The target is methylmalonyl-CoA epimerase from Nitrosarchaeum sp.

Target sequence: MMKLHHIGIVVSKISESFPEITKYIKFDETTIPSLITSQKVNVCFLKIGEIKLELIEPIGDDSPVTNFAQKGGGFHHLCFEVPNLRKQLDEFVNNGARVIVEPVKGFEDRLTAFVLFNMVHTKMNLIELAEPRKL

Starting binder sequence: SEVLEVLLFALKQIAEKVEGITNPTIKAEARQAVKEFLEEVKEILDEADEDERDEKLREAWRRFQERMRRIMAQ

Predicted starting complex, target first:
């Protein structure tokens, strides 16, 4: 079953954004910044109820999100946890999606991928898929 | 570092919440957890190589959050 895991939000620096958002929203749990080497970002998860926000900060000039952050950042992607990444990718491609990042180790050492939906009326096309964390 | 900066800010918020706990037994347990975590952070800053410092802080933070969750669930 597909489950929403997090909403990704690009920021310039987690240390600046974390105090701002936690002033308004009292999260149940937080992580502290962690590196995702394959994506050249630091990330921080903020949990409220069943929902997680992911603050995403670029590392270096060559991060995929550096330009977006420089333009003010904001909403970046939805991430869904799926039991079988390859199967879900194939289903999305059959429906017209395009794989942007092939399966690679991502957050929490999960197998992750990025796809771009082909929706023209709903501007939420960037999607991350992640398998469950392996222990 | 940014990891430490965020950690200290988040810890301050938790400590403020702890001072609002009404059950005196739970409050005392939470205060002790915060105190011991801060001592652990100081040891990490004093003893860890810079290359491993942030990862040790992340692991300590994860354990601290689990401890706080158990205390608050009582």
């Amino acid at each position: 079953m597909m489950k929403l895991h997090h909403i990704g939000i690009v920021v310039s620096k987690i240390s600046e954004s974390f105090p701002e958002i936690t002033k308004y929203i009292k999260f149940d749990e937080t992580t502290i910044p962690s590196l995702i080497t394959s994506q050249k970002v630091n990330v921080c998860f903020l949990k409220i109820g069943e929902i997680k926000l992911e603050l995403i900060e670029p590392i270096g000039d060559d991060s995929p999100v550096t330009n977006f952050a420089q333009k003010g950042g904001g909403f970046h992607h939805l991430c869904f946890e799926v039991p079988n990444l390859r199967k879900q990718l194939d289903e999305f491609v059959n429906n017209g999606a395009r794989v942007i990042v092939e399966p690679v180790k991502g957050f929490e050492d999960r197998l992750t991928a990025f796809v771009l939906f082909n929706m023209v009326h709903t501007k939420m096309n960037l999607i991350e898929l992640a398998e469950p964390r392996k222990l | 570092s940014e990891v430490l900066e965020v950690l200290l800010f988040a810890l301050k918020q938790i400590a403020e919440k702890v001072e609002g706990i009404t059950n005196p037994t739970i409050k005392a347990e939470a205060r002790q957890a915060v105190k011991e975590f801060l001592e652990e952070v100081k040891e990490i800053l004093d003893e860890a190589d810079e290359d491993e410092r942030d990862e040790k802080l992340r692991e300590a933070w994860r354990r601290f959050q689990e401890r706080m969750r158990r205390i608050m669930a009582q």

All structures and effects on binding described here are computed predictions, not laboratory measurements.

## Trial 1: Glu2, Gln13 and Arg69

The starting binder, our first baseline, receives Glu2→Tyr, Gln13→Met and Arg69→Tyr. In helix 1, Glu2 hydrogen-bonds to the target's Ile14 and Ser15 backbone and Ser15 side chain, while Gln13 hydrogen-bonds to target Thr22. In helix 3, Arg69 forms a salt bridge with target Glu29.

The combination is predicted to impair binding severely. No reliable pose emerges. Losing polar anchors on both helices may be responsible, but the changes cannot be judged separately.

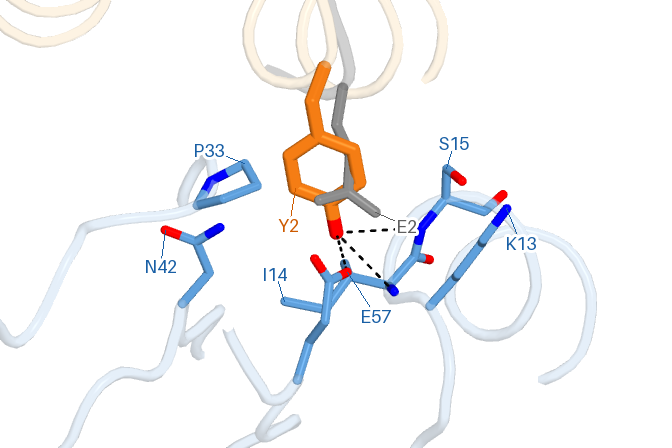
Glu2→Tyr near target Ile14, Ser15 and Glu57, with the old side chain gray, the new one orange and target residues blue. Dashes in these pictures mark polar contacts in a single prediction; the discussion ignores those that don't recur across predictions.

## Trial 2: Arg69

Arg69→Glu reverses the charge of the binder residue paired with target Glu29.

The calculation disfavors it and cannot place the binder with confidence. The likely reason is that an attractive pair has become two acids facing each other.

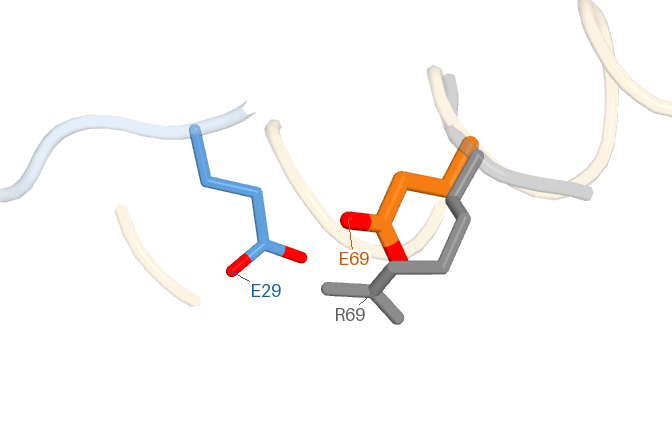
Arg69→Glu beside target Glu29.

## Trial 3: Phe9, Leu57 and Trp61

Phe9→Leu, Leu57→Val and Trp61→Leu shrink the binder's hydrophobic side chains. Phe9 lies against target Phe18 and Pro19, and Leu57 grazes Ile32. Trp61 covers target Thr31 and Ile32 and hydrogen-bonds to the Thr30 backbone.

Predicted binding is far poorer, with no dependable pose. Leucine offers neither a flat aromatic face nor tryptophan's hydrogen-bond donor, so both packing and polar contact may suffer.

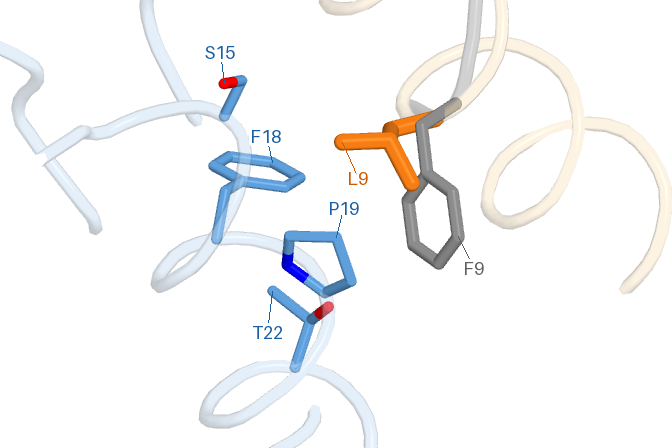
Phe9→Leu near target Phe18 and Pro19, overlaid on the baseline pose.

## Trial 4: Gln13

Gln13→Leu replaces the binder amide that hydrogen-bonds to target Thr22.

This change is predicted to improve binding and enters the baseline. Leu13 now packs against Thr22. Threonine has a methyl group as well as a hydroxyl, and nonpolar contact here may be worth more than a hydrogen bond that competes with water. Leucine also suits a helix well.

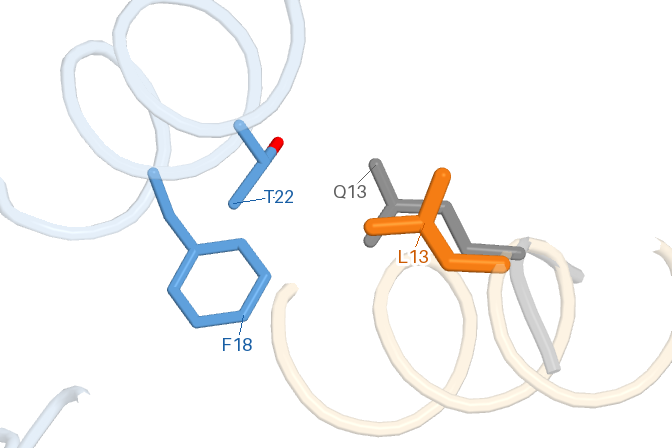
Gln13→Leu beside target Phe18 and Thr22.

## Trial 5: Val6, Leu7 and Arg58

The changes are Val6→Phe, Leu7→Ala and Arg58→Ala. Binder Val6 nestles among target Ile14, Ser15, Phe18 and Pro33, and Leu7 touches Ile32. Arg58 lies along target Ile32 and Ser34, hydrogen-bonding to the Pro33 backbone.

The calculation strongly disfavors the set, and the pose becomes uncertain. Phenylalanine may overfill the valine's niche, and alanine cannot supply arginine's hydrogen bond, though neither effect is isolated.

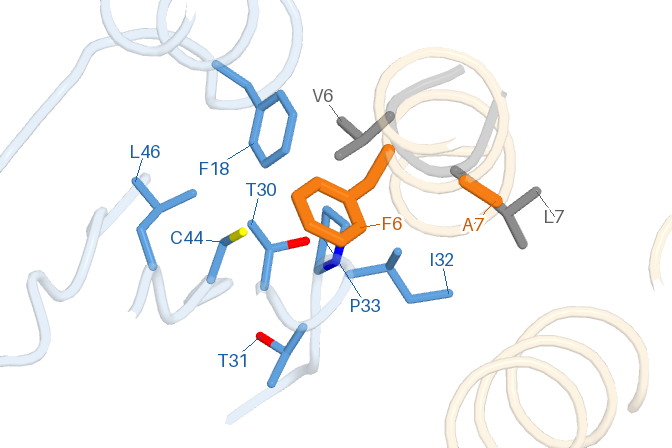
Val6→Phe and Leu7→Ala near target Phe18, Ile32 and Pro33, overlaid on the baseline pose.

## Trial 6: Phe9 and Asp49

Phe9→Tyr adds a hydroxyl to the binder ring resting on target Phe18 and Pro19. It comes with Asp49→Pro, at a loop position with no steady target contact.

Predicted binding is essentially unchanged, so the baseline stays. Tyr9 keeps the same partners, as one might expect with the ring preserved, and Pro49 does not engage the target.

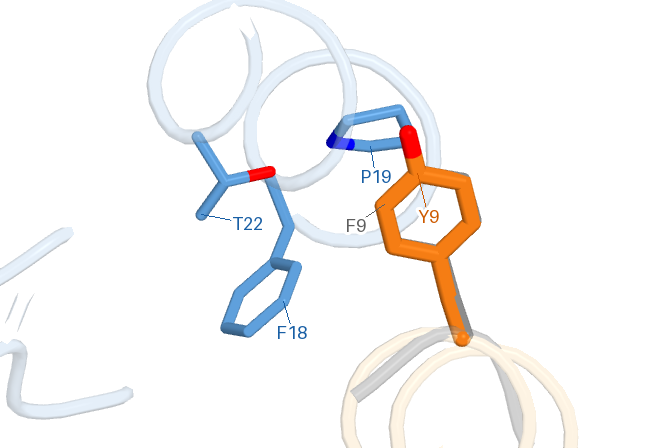
Phe9→Tyr beside target Phe18, Pro19 and Thr22.

## Trial 7: Glu5, Leu7 and Arg69

Here the binder takes Glu5→Asp, Leu7→Tyr and Arg69→Tyr. The original residues contact target Ser15, Ile32 and Glu29, respectively.

Together they are predicted to impair binding greatly, leaving no trustworthy pose. Losing the salt bridge would fit the earlier results at position 69. A bulky tyrosine beside Ile32, or aspartate's poorer fit to a helix, could also contribute.

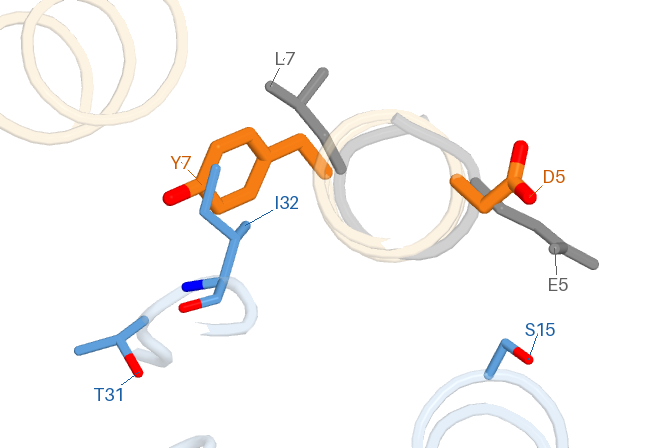
Glu5→Asp and Leu7→Tyr near target Ser15, Thr31 and Ile32, overlaid on the baseline pose.

## Trial 8: Leu57

Leu57→Ala trims a helix 3 residue of the binder that only brushes target Ile32.

On its own, this is heavily disfavored by the calculation, and no convincing complex forms. So light a contact does not explain the loss. Leu57 may instead support the binder's own helical packing, which would also fit the result of the variant containing valine here.

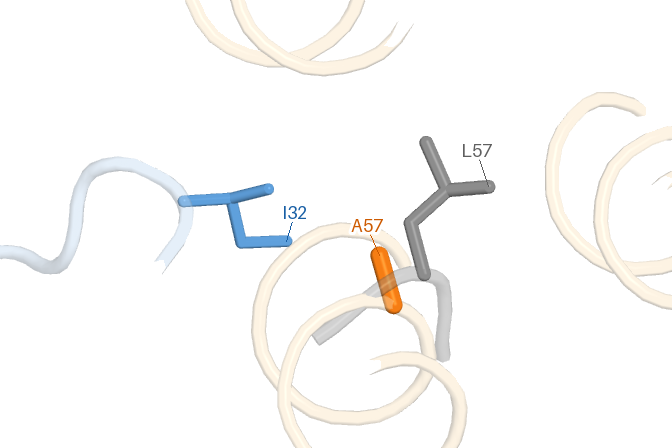
Leu57→Ala near target Ile32.

## Trial 9: Ile14, Phe37 and Glu43

The binder's Ile14→Val in helix 1 is combined with Phe37→Met and Glu43→Arg in helix 2. None of the original residues steadily touches the target.

The calculation favors the trio, and all are carried forward. The new residues make no steady target contact either, so the interface offers no explanation. Altered internal packing or surface charge is possible, but no single change can be credited.

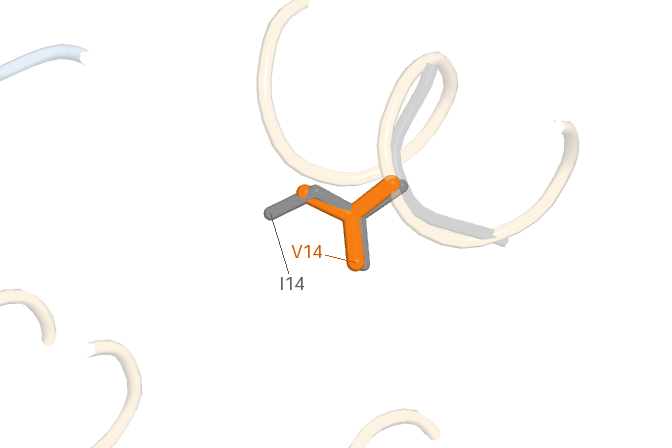
Binder Ile14→Val, with no target residue close enough to draw.

## Trial 10: Phe9 and Gln65

Phe9→Tyr returns, now with Gln65→Asn. Binder Phe9 rests on target Phe18 and Pro19, while Gln65 hydrogen-bonds to the target's Thr30 backbone.

The pair is predicted to improve binding and joins the baseline. Tyr9 retains the ring's contacts. Asn65 keeps the hydrogen bond and also packs against Glu29, while binder Arg69 loses its packing there but keeps its salt bridge. The shorter amide may fit this edge better. That Tyr9 appeared in a neutral variant earlier hints at Asn65, but its companions differed, so the credit remains uncertain.

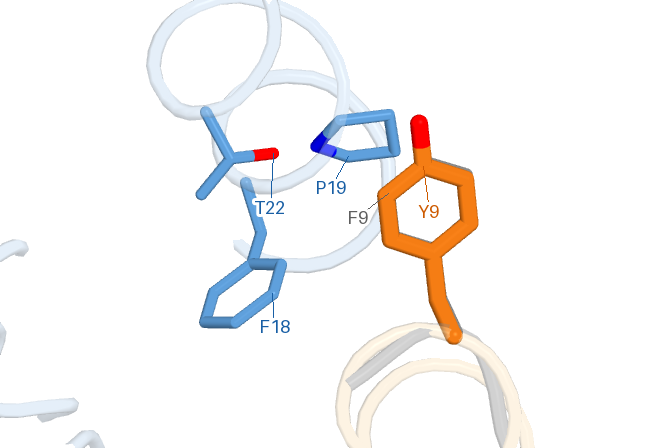
Phe9→Tyr against target Phe18, Pro19 and Thr22.

## Trial 11: Glu2 and Glu5

Glu2→Ser and Glu5→Gln remove negative charge from the start of the binder. Glu2 hydrogen-bonds to target Ile14 and Ser15 but sits near the like-charged Glu57. Glu5 now only skims Ser15.

These changes are predicted to impair binding. Gln5 packs against Ser15, but Ser2 only grazes Ser15 and Pro33, and the hydrogen bonds are gone. Glutamate's reach to the target backbone seems to be worth more than relief from the nearby charge.

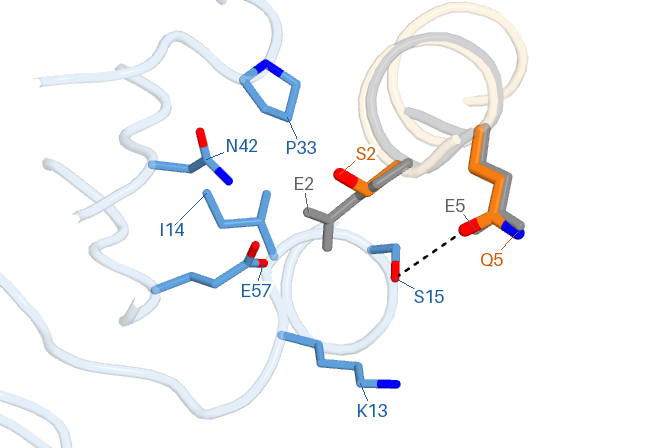
Glu2→Ser and Glu5→Gln near target Ile14, Ser15, Pro33 and Glu57.

## Trial 12: Glu2, Tyr9 and Ala10

This trial combines Glu2→Leu, Tyr9→Val and Ala10→Leu. Binder Glu2 hydrogen-bonds to target Ile14 and Ser15, Tyr9 covers Phe18 and Pro19, and Ala10 sits against Phe18.

The variant is strongly disfavored, with no well-defined pose. Leucine cannot make glutamate's hydrogen bonds, valine lacks the ring, and a larger residue at position 10 may crowd Phe18. Any of these could matter.

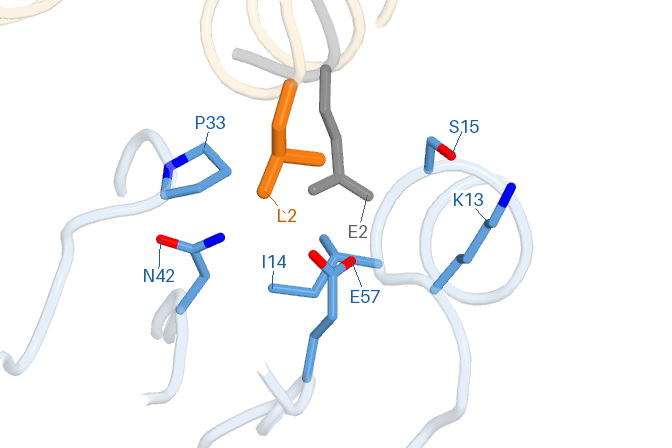
Glu2→Leu near target Ile14, Ser15 and Glu57.

## Trial 13: Glu66

Glu66→Ala removes a charge from binder helix 3, at a position without steady target contact.

The calculation is indifferent, and the change is not kept. Ala66 likewise stays off the target, and alanine probably maintains the helix.

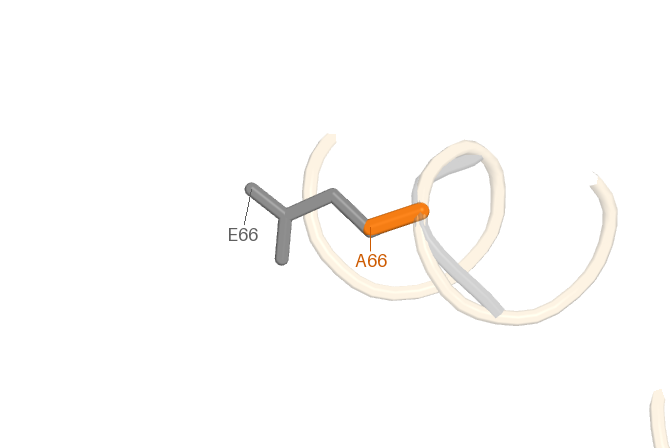
Glu66→Ala, with no target residue within drawing range.

## Trial 14: Val3, Glu5 and Arg58

The binder receives Val3→Ala, Glu5→Asp and Arg58→Phe. Val3 packs against target Ile32 and Pro33, and Glu5 lightly touches Ser15. Arg58 runs along Ile32 and Ser34 and hydrogen-bonds to the Pro33 backbone.

Predicted binding falls sharply. Ala3 hardly reaches its partners, Asp5 has no steady contact, and Phe58 keeps the packing without the hydrogen bond. Binder Glu2 also loses its bond to the Ser15 side chain. The grip around target Pro33 and Ser15 appears to loosen in several places at once.

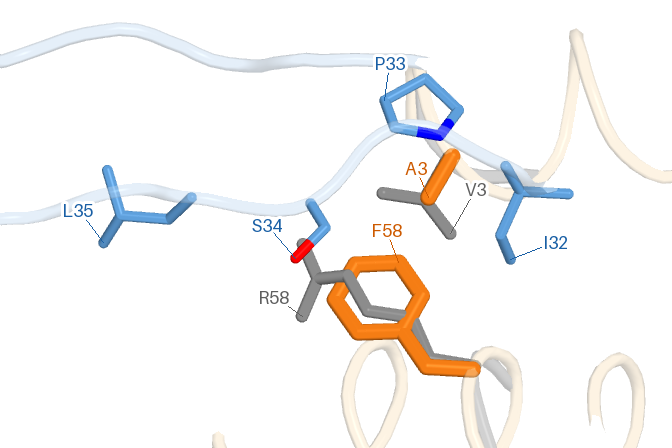
Arg58→Phe and Val3→Ala around target Ile32, Pro33 and Ser34.

## Trial 15: Leu38

Leu38→Arg puts a charge on binder helix 2, where the leucine has no steady target contact.

Binding is predicted to stay about the same, and the baseline stands. Arg38 finds no lasting partner on the target and can presumably point its charge into solvent.

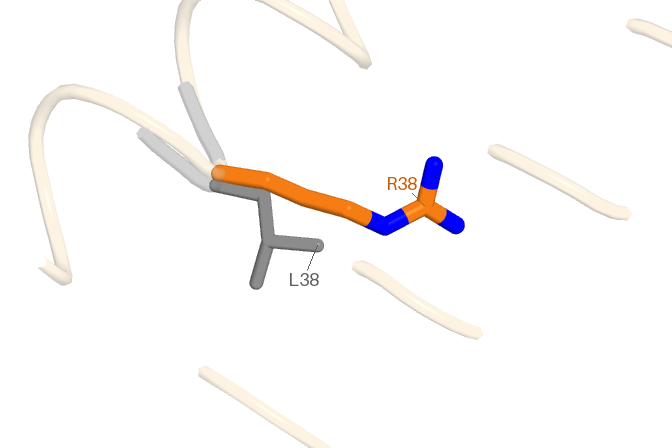
Leu38→Arg, with no target residue near enough to show.

## Trial 16: Leu7, Thr25 and Glu39

Leu7→Gly removes a binder side chain that packs against target Ile32. It comes with Thr25→Ser and Glu39→Arg, at helix 2 positions that do not engage the target.

The calculation shows no clear preference, and none is adopted. Gly7 scarcely touches Ile32, binder Val6 loses its contact with that residue, and Ser25 and Arg39 stay off the target. Leu7's packing therefore looks dispensable, unless the other changes compensate. This weakens the case for blaming Leu7→Ala in trial 5.

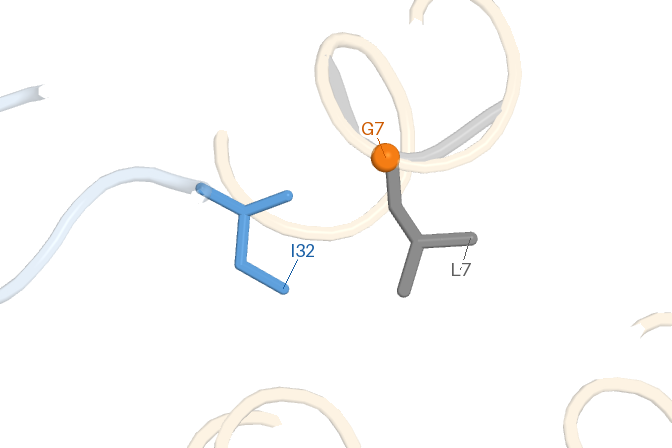
Leu7→Gly beside target Ile32.

## Trial 17: Ala10, Leu13 and Arg69

The changes are Ala10→Arg, Leu13→Val and Arg69→Ala. Binder Ala10 contacts target Phe18, Leu13 rests on Thr22, and Arg69 pairs with Glu29.

This set is predicted to impair binding badly and yields no credible pose. Plausible causes include a long, charged side chain forced against Phe18, shorter reach toward Thr22 and the missing salt bridge.

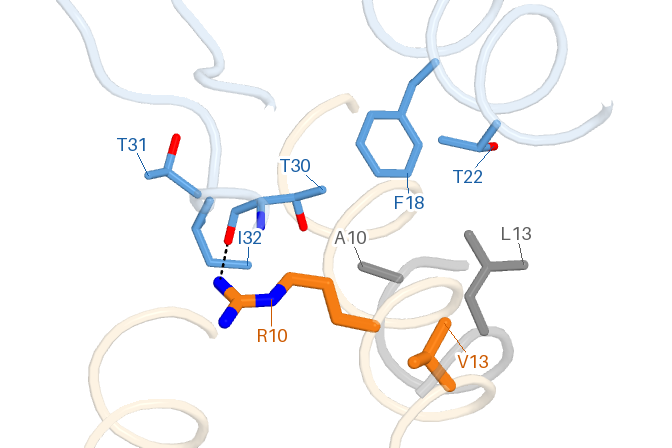
Ala10→Arg and Leu13→Val near target Phe18, Thr22 and Ile32.

## The best design and what the target wants

The best design is the baseline established in trial 10, predicted to bind far better than the start and with a confidently modelled interface. It carries Phe9→Tyr, Gln13→Leu, Ile14→Val, Phe37→Met, Glu43→Arg and Gln65→Asn.

Final binder sequence: SEVLEVLLYALKLVAEKVEGITNPTIKAEARQAVKEMLEEVKRILDEADEDERDEKLREAWRRFNERMRRIMAQ

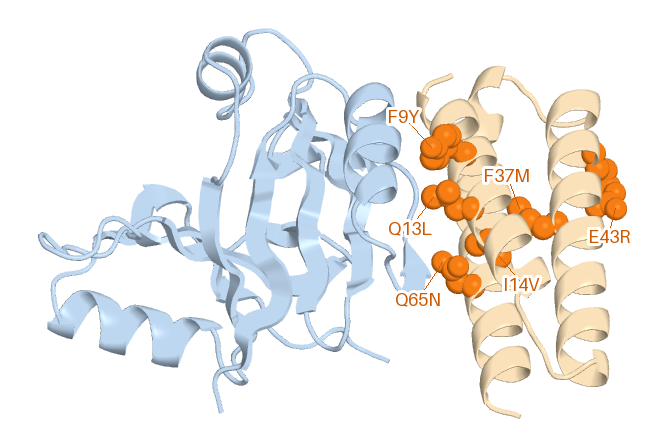
The final complex, with the target pale blue, the binder pale orange and side chains that differ from the start as orange spheres.

Along binder helix 1, the predictions favor a polar anchor followed by a closely fitted hydrophobic face. Glu2 hydrogen-bonds to target Ile14 and Ser15, while Val3 and Val6 meet Ile32 and Pro33. An aromatic residue at position 9 covers Phe18 and Pro19, a small Ala10 sits against Phe18, and Leu13 is preferred to glutamine beside Thr22. Position 7 seems able to give up its side chain.

Along helix 3, they favor residues that combine packing with hydrogen bonds to the target backbone: Arg58 at Pro33, and Trp61 and Asn65 at Thr30. Position 69 wants a positive charge for target Glu29, and position 57 wants leucine's bulk despite its minimal target contact.

The clearest things to avoid, on these predictions, are an acid at position 69 and alanine at 57. Enlarging positions 6 or 10, shrinking 3 or 9, and removing the hydrogen bonds at 2, 58 or 61 also look unfavorable, although that evidence comes only from combined changes.